# Interface mutations in a nanobody against a DUF2283 domain-containing protein

The starting design was a 122-residue nanobody (VHH) directed against a DUF2283 domain-containing protein from a Chloroflexota bacterium.

Target sequence: MMVRYDREADAAYVYVSGPIPDGGVAYTEDVSVRGYYERGIDYDAEDRILGYEFLNVSRGVDLSDLPHRDELATLFAERGIRVLGGVEGA

Starting design: QVQLAESGGGLVQAGGSLRLSCAASGRTDSLRYMGWFRQAPGKERDFVAGIYVGSGNTYYADSVKGRFTITRDNYKNTLYLQMDSLKPEDTAVYYCKGYRGLRYPNGAANVWGQGTLVTVSS

Modelled complex:
């Protein structure tokens, strides 16, 4: 997995298997989590996950229920990107 | 490509209101996020408000919460910023921003308008 982080856009994109060729995204599933955090999943024509896009990254990213959640969490921790809901039980 | 054009800036007295518009043209269906930023003379460009195109969710800087409202008209491809209870410290050039995404490695992810000046006098 490889991440692109753009501070100006306040956005991050994670490629699951490597670079996406032009036109390789067949469709996108846009998901609002808790009404505040935006994330999208890009798929190819065979319904394989190509990548994940996270918006408003400076406020934290929500990885709930994502495929690859553990890999994403490791990748974001390495880059100092805050993952929401990482607090052990209250 | 996407082009953004702001309008609606001007001179207004403190306590007054203005509505900024940002008309988007070109490949506007590629936009993931739109927002307003502002830059006072000698200062860095600061976030004001944003809206996510897919969900319609909005976010505001603390300094403008309760006074500013961001909206988007999908038919006109136009972003608005309603600014109420204006203060002298709101004086700045206001910029519209569009974010097209990072999924493809080539091409710019961000697009900016040219800006519109808002001056709030005492």
């Amino acid at each position: 997995m490889m991440v692109r982080y753009d501070r100006e856009a306040d956005a991050a994109y994670v490629y699951v298997s490597g670079p996406i060729p032009d036109g390789g995204v067949a469709y996108t599933e846009d998901v609002s989590v808790r009404g505040y955090y935006e994330r999208g999943i890009d798929y190819d024509a065979e319904d394989r996950i190509l990548g994940y896009e996270f918006l408003n990254v400076s406020r934290g990213v929500d990885l709930s229920d994502l495929p690859h959640r553990d890999e994403l969490a490791t990748l974001f921790a390495e880059r100092g990107i805050r993952v929401l809901g990482g607090v052990e039980g209250a | 490509q996407v082009q953004l054009a702001e309008s609606g800036g001007g001179l207004v007295q403190a306590g007054g209101s203005l509505r900024l518009s940002c008309a988007a043209s070109g490949r506007t269906d590629s936009l993931r996020y739109m927002g307003w930023f502002r830059q006072a003379p000698g200062k860095e460009r600061d976030f004001v408000a944003g809206i996510y195109v897919g969900s319609g969710n909005t976010y505001y800087a603390d300094s403008v919460k309760g006074r500013f409202t961001i909206t988007r008209d999908n038919y006109k491809n136009t972003l608005y910023l309603q600014m109420d209870s204006l203060k002298p410290e709101d004086t700045a050039v206001y910029y519209c921003k569009g974010y097209r995404g990072l999924r493809y490695p080539n091409g710019a992810a961000n697009v900016w308008g040219q800006g519109t000046l808002v001056t709030v006098s005492s």

All structures were computed, and each effect came from comparing predicted interfaces, with nothing measured. Numbering is sequential along each chain and follows no antibody scheme.

CDR3 supplied most of the interface. Binder Y99 and L102 lay against the target's strands, R103 formed a salt bridge with target D42, and Y104 touched target I20. Binder K97, N110 and framework W112 hydrogen-bonded to target E8. R32 in CDR1 paired with target D30 and E53, while Y52, S55 and N57 in CDR2 gathered around target E38. Each variant was made from, and compared with, the best design so far, termed the reference.

## R32K and Y52W

With R32K and Y52W, the nanobody was predicted to bind about equally well, and the reference was unchanged. The mutations preserved the positive charge that had faced target D30 and E53 and the aromatic character beside target E38 and L55. The variant could not be placed reliably, so whether those contacts survived was unknown.

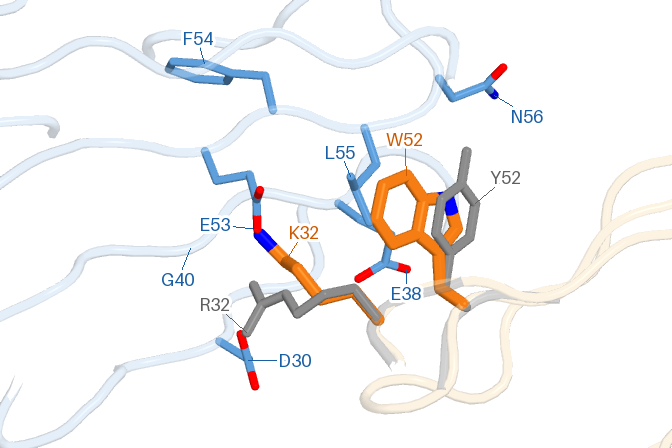
R32K and Y52W overlaid on the reference pose near target D30, E38, E53 and L55, with old side chains gray, new ones orange and target residues blue. In every panel, a dashed line is a polar contact in that particular model; some don't hold up in repeat predictions, and the text doesn't count them.

## A109P

The A109P variant seemed, in the prediction, to bind more strongly, and became the reference. Alanine and proline at this CDR3 position both only grazed target D6, so contacts did not explain the gain. Proline restricts the backbone and may have steadied the loop.

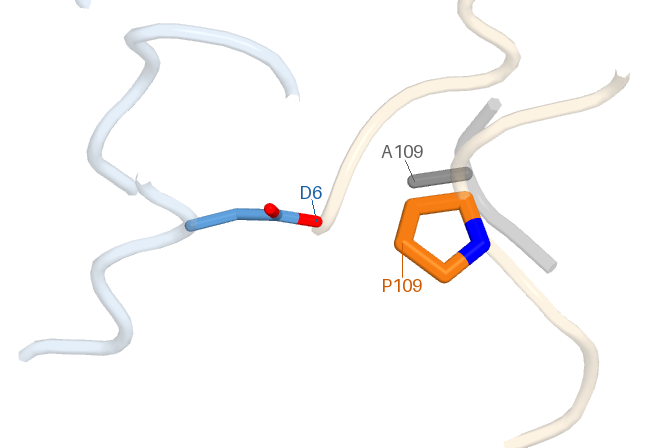
A109P beside target D6.

## V53T and R103H

The modelled interface for V53T with R103H was worse than that of the reference. V53 in CDR2 had no consistent target contact, whereas R103 had rested against target Y13 and V25 and paired with D42. A shorter, mostly neutral histidine would probably forfeit that salt bridge, but the pose was uncertain and neither mutation was isolated.

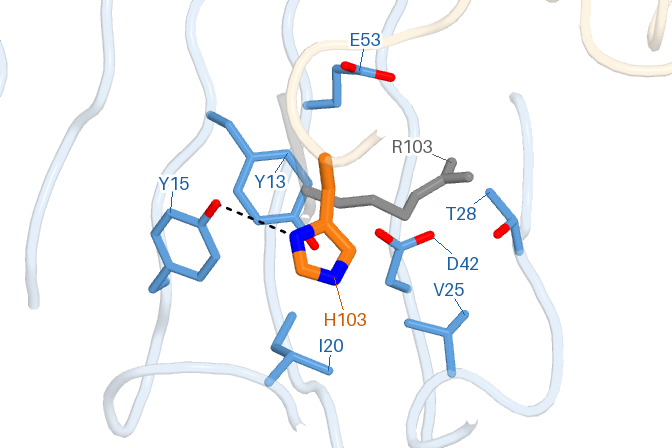
R103H among target Y13, Y15, V25 and D42.

## N57T and L102F

Variant N57T/L102F showed a large loss in computed affinity. N57 had hydrogen-bonded to target S32 and E38. L102 had nestled among target R4, D6, A11, A12 and Y13, with its backbone bonded to target R4, Y15 and E53. Threonine may have lacked reach, or phenylalanine may have been too bulky; no dependable pose distinguished these possibilities.

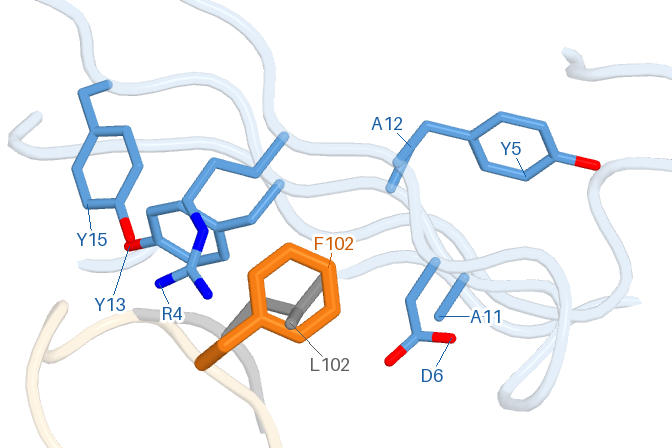
L102F with target R4, D6, A11, A12 and Y13.

## Y59H, Y99I and L102I

The Y59H/Y99I/L102I variant was expected to bind more weakly than the reference. H59 in CDR2 kept tyrosine's contact with target Y36 but lost E38. I99 retained only target L55, giving up A9, A11 and the hydrogen bond to E53. I102 preserved leucine's packing but lost the backbone bond to target Y15. Elsewhere, bonds to target E8 and D6 disappeared, and new packing on target I20 and A9 apparently did not compensate.

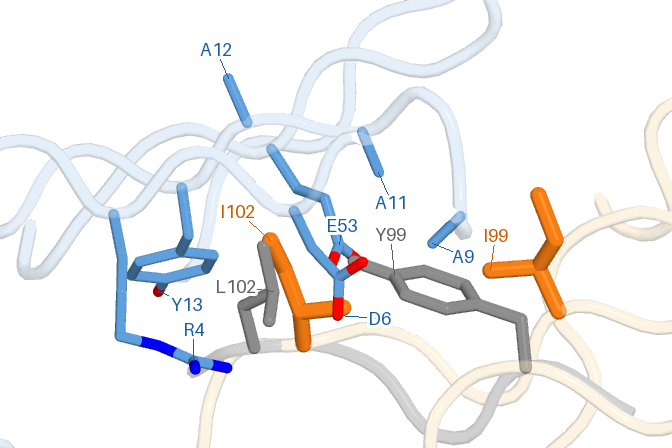
L102I and Y99I near target R4, A9, A11, Y13 and E53.

## G54Y, Y59I and R103H

The G54Y/Y59I/R103H variant was predicted to bind better and became the reference. Where glycine in CDR2 had hardly reached target D30, Y54 lay against T28 and D30 and hydrogen-bonded to E53. I59 kept target Y36 but lost E38. H103 retained target Y13, Y15 and V25 while surrendering the salt bridge to D42, which binder R32 took up in place of its bridge to D30. Binder Y104 also gained contact with target G23.

Since R103H had also appeared in a poorer variant and Y59I removed contacts, the added tyrosine was a plausible source of the gain, although it was not tested alone.

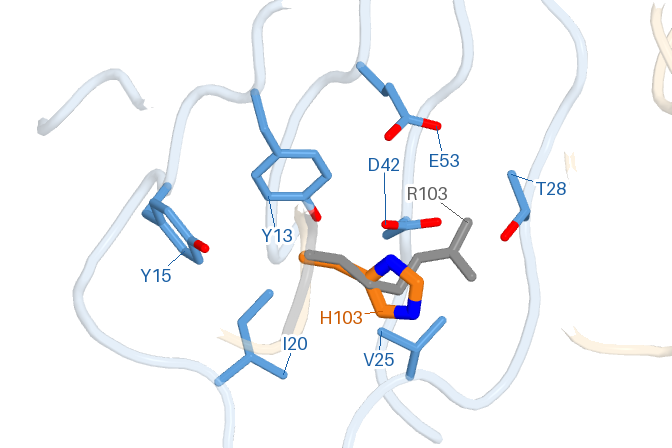
R103H with target Y13, V25, T28 and D42.

## I59Y and G107D

Making I59Y and G107D improved predicted binding, and both were carried forward. The restored Y59 lay against target Y36 and E38 and hydrogen-bonded to E38 and the G35 backbone, bonds that an isoleucine side chain cannot make. In CDR3, a glycine that had skimmed target R4 became an aspartate close to the like charge of target D22. The contacts suggested that tyrosine supplied the benefit, but the separate effect of D107 remained unknown.

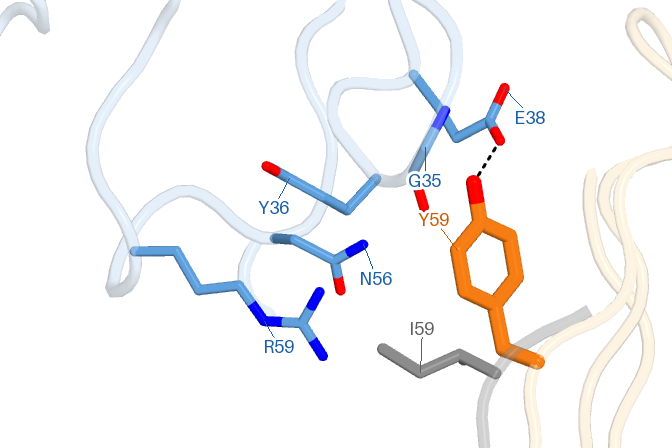
I59Y beside target G35, Y36 and E38.

## Y54S, Y99S and P109R

The Y54S/Y99S/P109R variant appeared in the prediction to bind far less strongly. Y54 had covered target T28 and D30, and Y99 had covered target A9, A11, E53 and L55. Serine is probably too small to fill either site, and arginine removed any rigidity that proline had provided near target R4 and D6. No reliable pose was available to check these inferences.

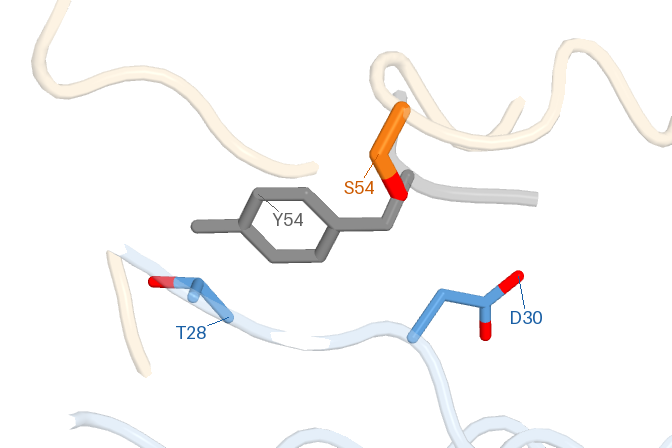
Y54S overlaid on the reference pose beside target T28 and D30.

## S55D, Y104W and P109L

The computed interface for S55D, Y104W and P109L was far poorer than the reference's. S55 had hydrogen-bonded to target E38, which an aspartate could repel. Y104 by now lay along the target loop from I20 to V25, bonding to the backbone of G23, G24 and V25, an arrangement that the larger tryptophan might not fit. Leucine also removed proline's backbone constraint. The variant's placement was uncertain, and the cause unresolved.

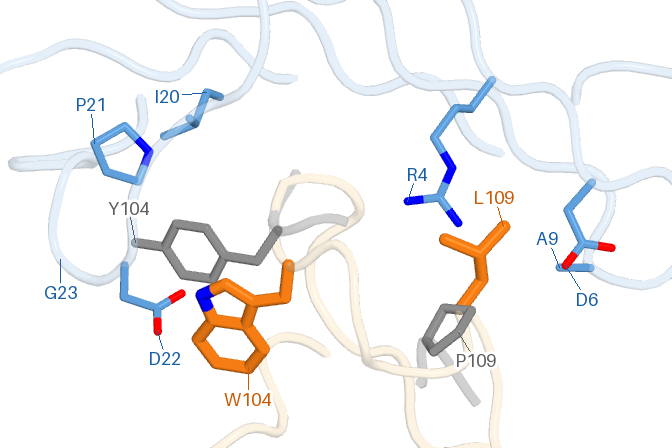
Y104W and P109L near target R4, D6 and I20 to G23.

## Y99T

Variant Y99T showed a large drop in predicted affinity. Tyrosine had spanned the nonpolar target residues A9, A11 and L55 while hydrogen-bonding to E53. Although no trustworthy pose emerged, this single mutation isolated the position. Threonine also has a hydroxyl, but presumably lacked the ring's reach and surface.

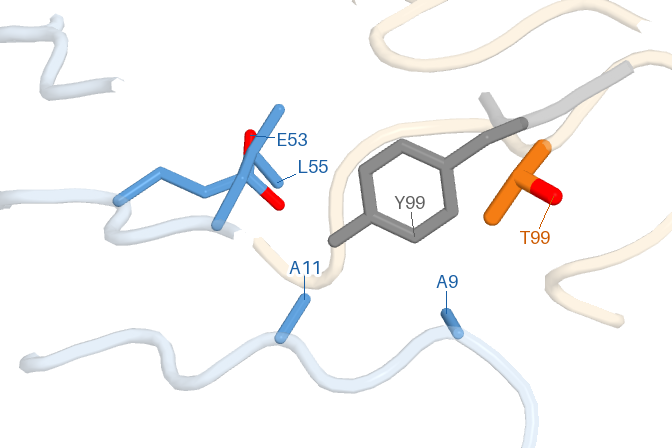
Y99T among target A9, A11, E53 and L55.

## S55R and P105W

The S55R/P105W variant was expected to show much weaker binding. R55 exchanged serine's hydrogen bond to target E38 for a salt bridge with D30. W105 in CDR3 pressed against target M2, R4, Y15 and P19, where proline had made only glancing contact. Meanwhile, binder Y59 lost its bond to target E38, and binder N110 its packing on target E8. The new contacts may have come at the cost of a better existing fit.

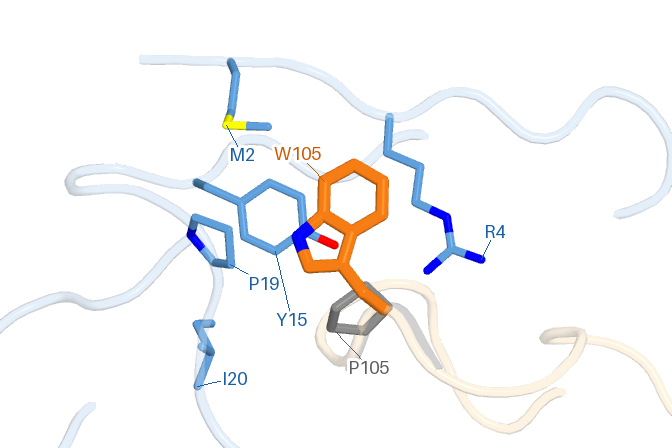
P105W beside target M2, R4, Y15 and P19.

## Y59R and G101N

The Y59R/G101N variant was modelled as binding far worse. Arginine replaced the ring that had engaged target G35, Y36 and E38. G101 had scarcely touched target E53, but a side chain there might crowd the neighboring binder L102 or alter the CDR3 backbone. With two mutations and an unresolved pose, neither could be singled out.

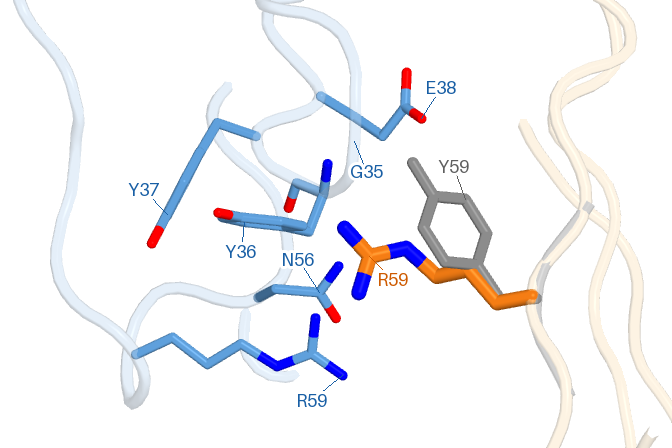
Binder Y59R overlaid on the reference pose near target G35, Y36 and E38.

## L102V and Y104V

When L102V and Y104V were introduced, predicted binding fell sharply. Valine is shorter than either original residue and branches next to the backbone. It may have underfilled leucine's site at target A11 to Y13, or failed to reach the target loop that tyrosine had held. The new contacts could not be assigned with confidence.

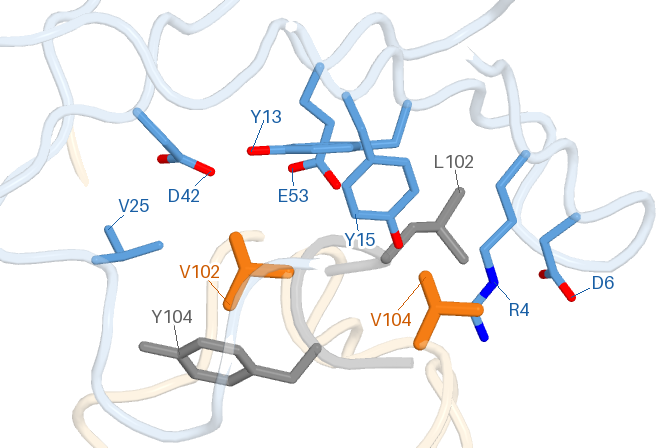
L102V and Y104V overlaid on the reference pose near target R4, D6, Y13 and V25.

## Y104H

The Y104H variant seemed to bind far less strongly in the prediction. Histidine touched target D22 and made a backbone hydrogen bond to R4, but lost tyrosine's other packing along the loop and its bonds to target G23, G24 and V25. The longer, hydroxyl-bearing side chain apparently suited this exposed backbone much better.

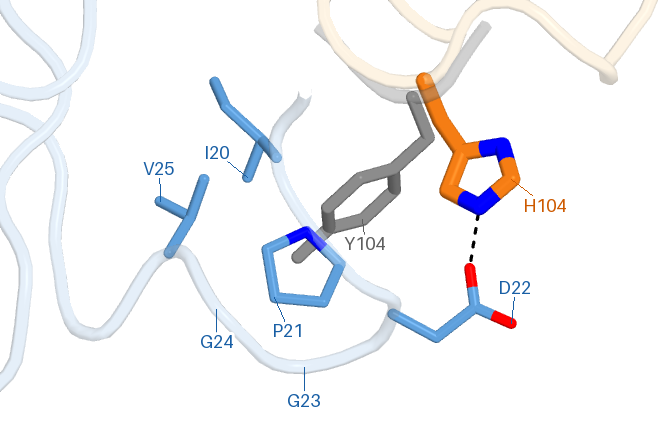
Y104H beside the target loop from I20 to V25.

## L102F

The predicted interface for L102F alone was far worse than that of the reference. Leucine had fitted among target R4, D6 and A11 to Y13, whereas the variant had no well-defined pose. A rigid ring may have overfilled the site and disturbed the adjacent backbone bonds. This suggested that L102F could have sufficed for the earlier N57T/L102F loss.

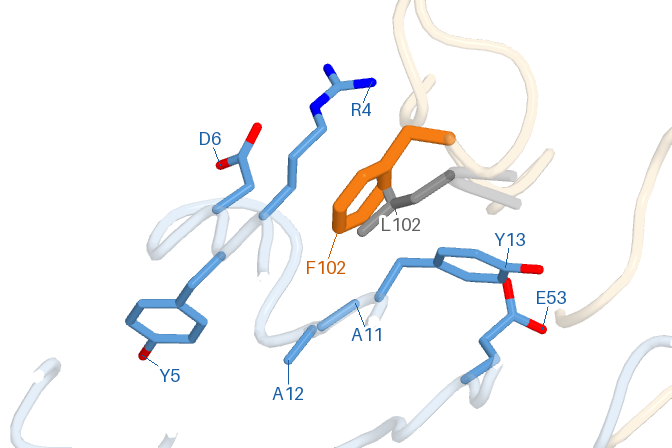
L102F among target R4, D6, A11, Y13 and E53.

## S55D, Y104F and P105A

Variant S55D/Y104F/P105A gave a large loss in computed affinity. Aspartate again risked repelling target E38, phenylalanine lacked a hydroxyl to offer the target loop around G23, and alanine may have loosened CDR3 near target R4, Y15 and I20. The pose was unreliable, and any of the three could have contributed.

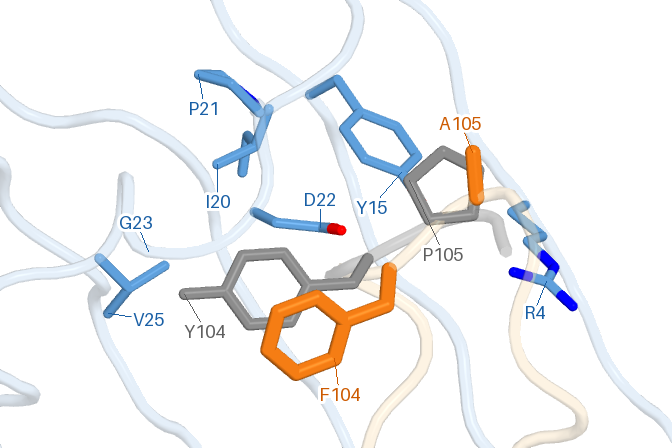
Y104F and P105A near target R4, Y15, I20, G23 and V25.

## Final design: G54Y, R103H, G107D and A109P

The best design was the reference established by I59Y and G107D, in which position 59 had returned to its original tyrosine. Its predicted binding was far better than that of the starting design, and its interface was modelled with moderate confidence.

Final sequence: QVQLAESGGGLVQAGGSLRLSCAASGRTDSLRYMGWFRQAPGKERDFVAGIYVYSGNTYYADSVKGRFTITRDNYKNTLYLQMDSLKPEDTAVYYCKGYRGLHYPNDAPNVWGQGTLVTVSS

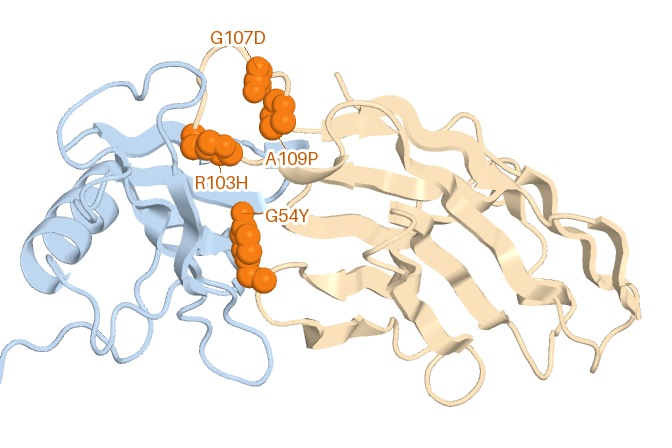
The final complex, with the target pale blue, the binder pale orange and side chains that differ from the start as orange spheres.

## What the predictions favored

The predictions favored an interface carried by three CDR3 residues, each supported by a single mutation. Position 99 preferred tyrosine, covering target A9, A11 and L55 and bonding to E53. Position 102 preferred leucine, fitted against the target's strands with its backbone bonds intact. Position 104 preferred tyrosine, lying along the target loop from I20 to V25. Proline at 109 also helped on its own, possibly by stiffening CDR3.

Less direct evidence favored tyrosines at binder positions 54 and 59, neutral hydrogen-bonding residues at 55 and 57 facing target E38, and a positive charge at 32 near target D42 and E53. Binder H103 and D107 were compatible with the best design but had no demonstrated benefit of their own.

The changes to avoid were smaller side chains at 99 or 104 and an aromatic ring at 102. Every variant with a charge at 55, or without proline at 105, also fared poorly, although each carried other mutations.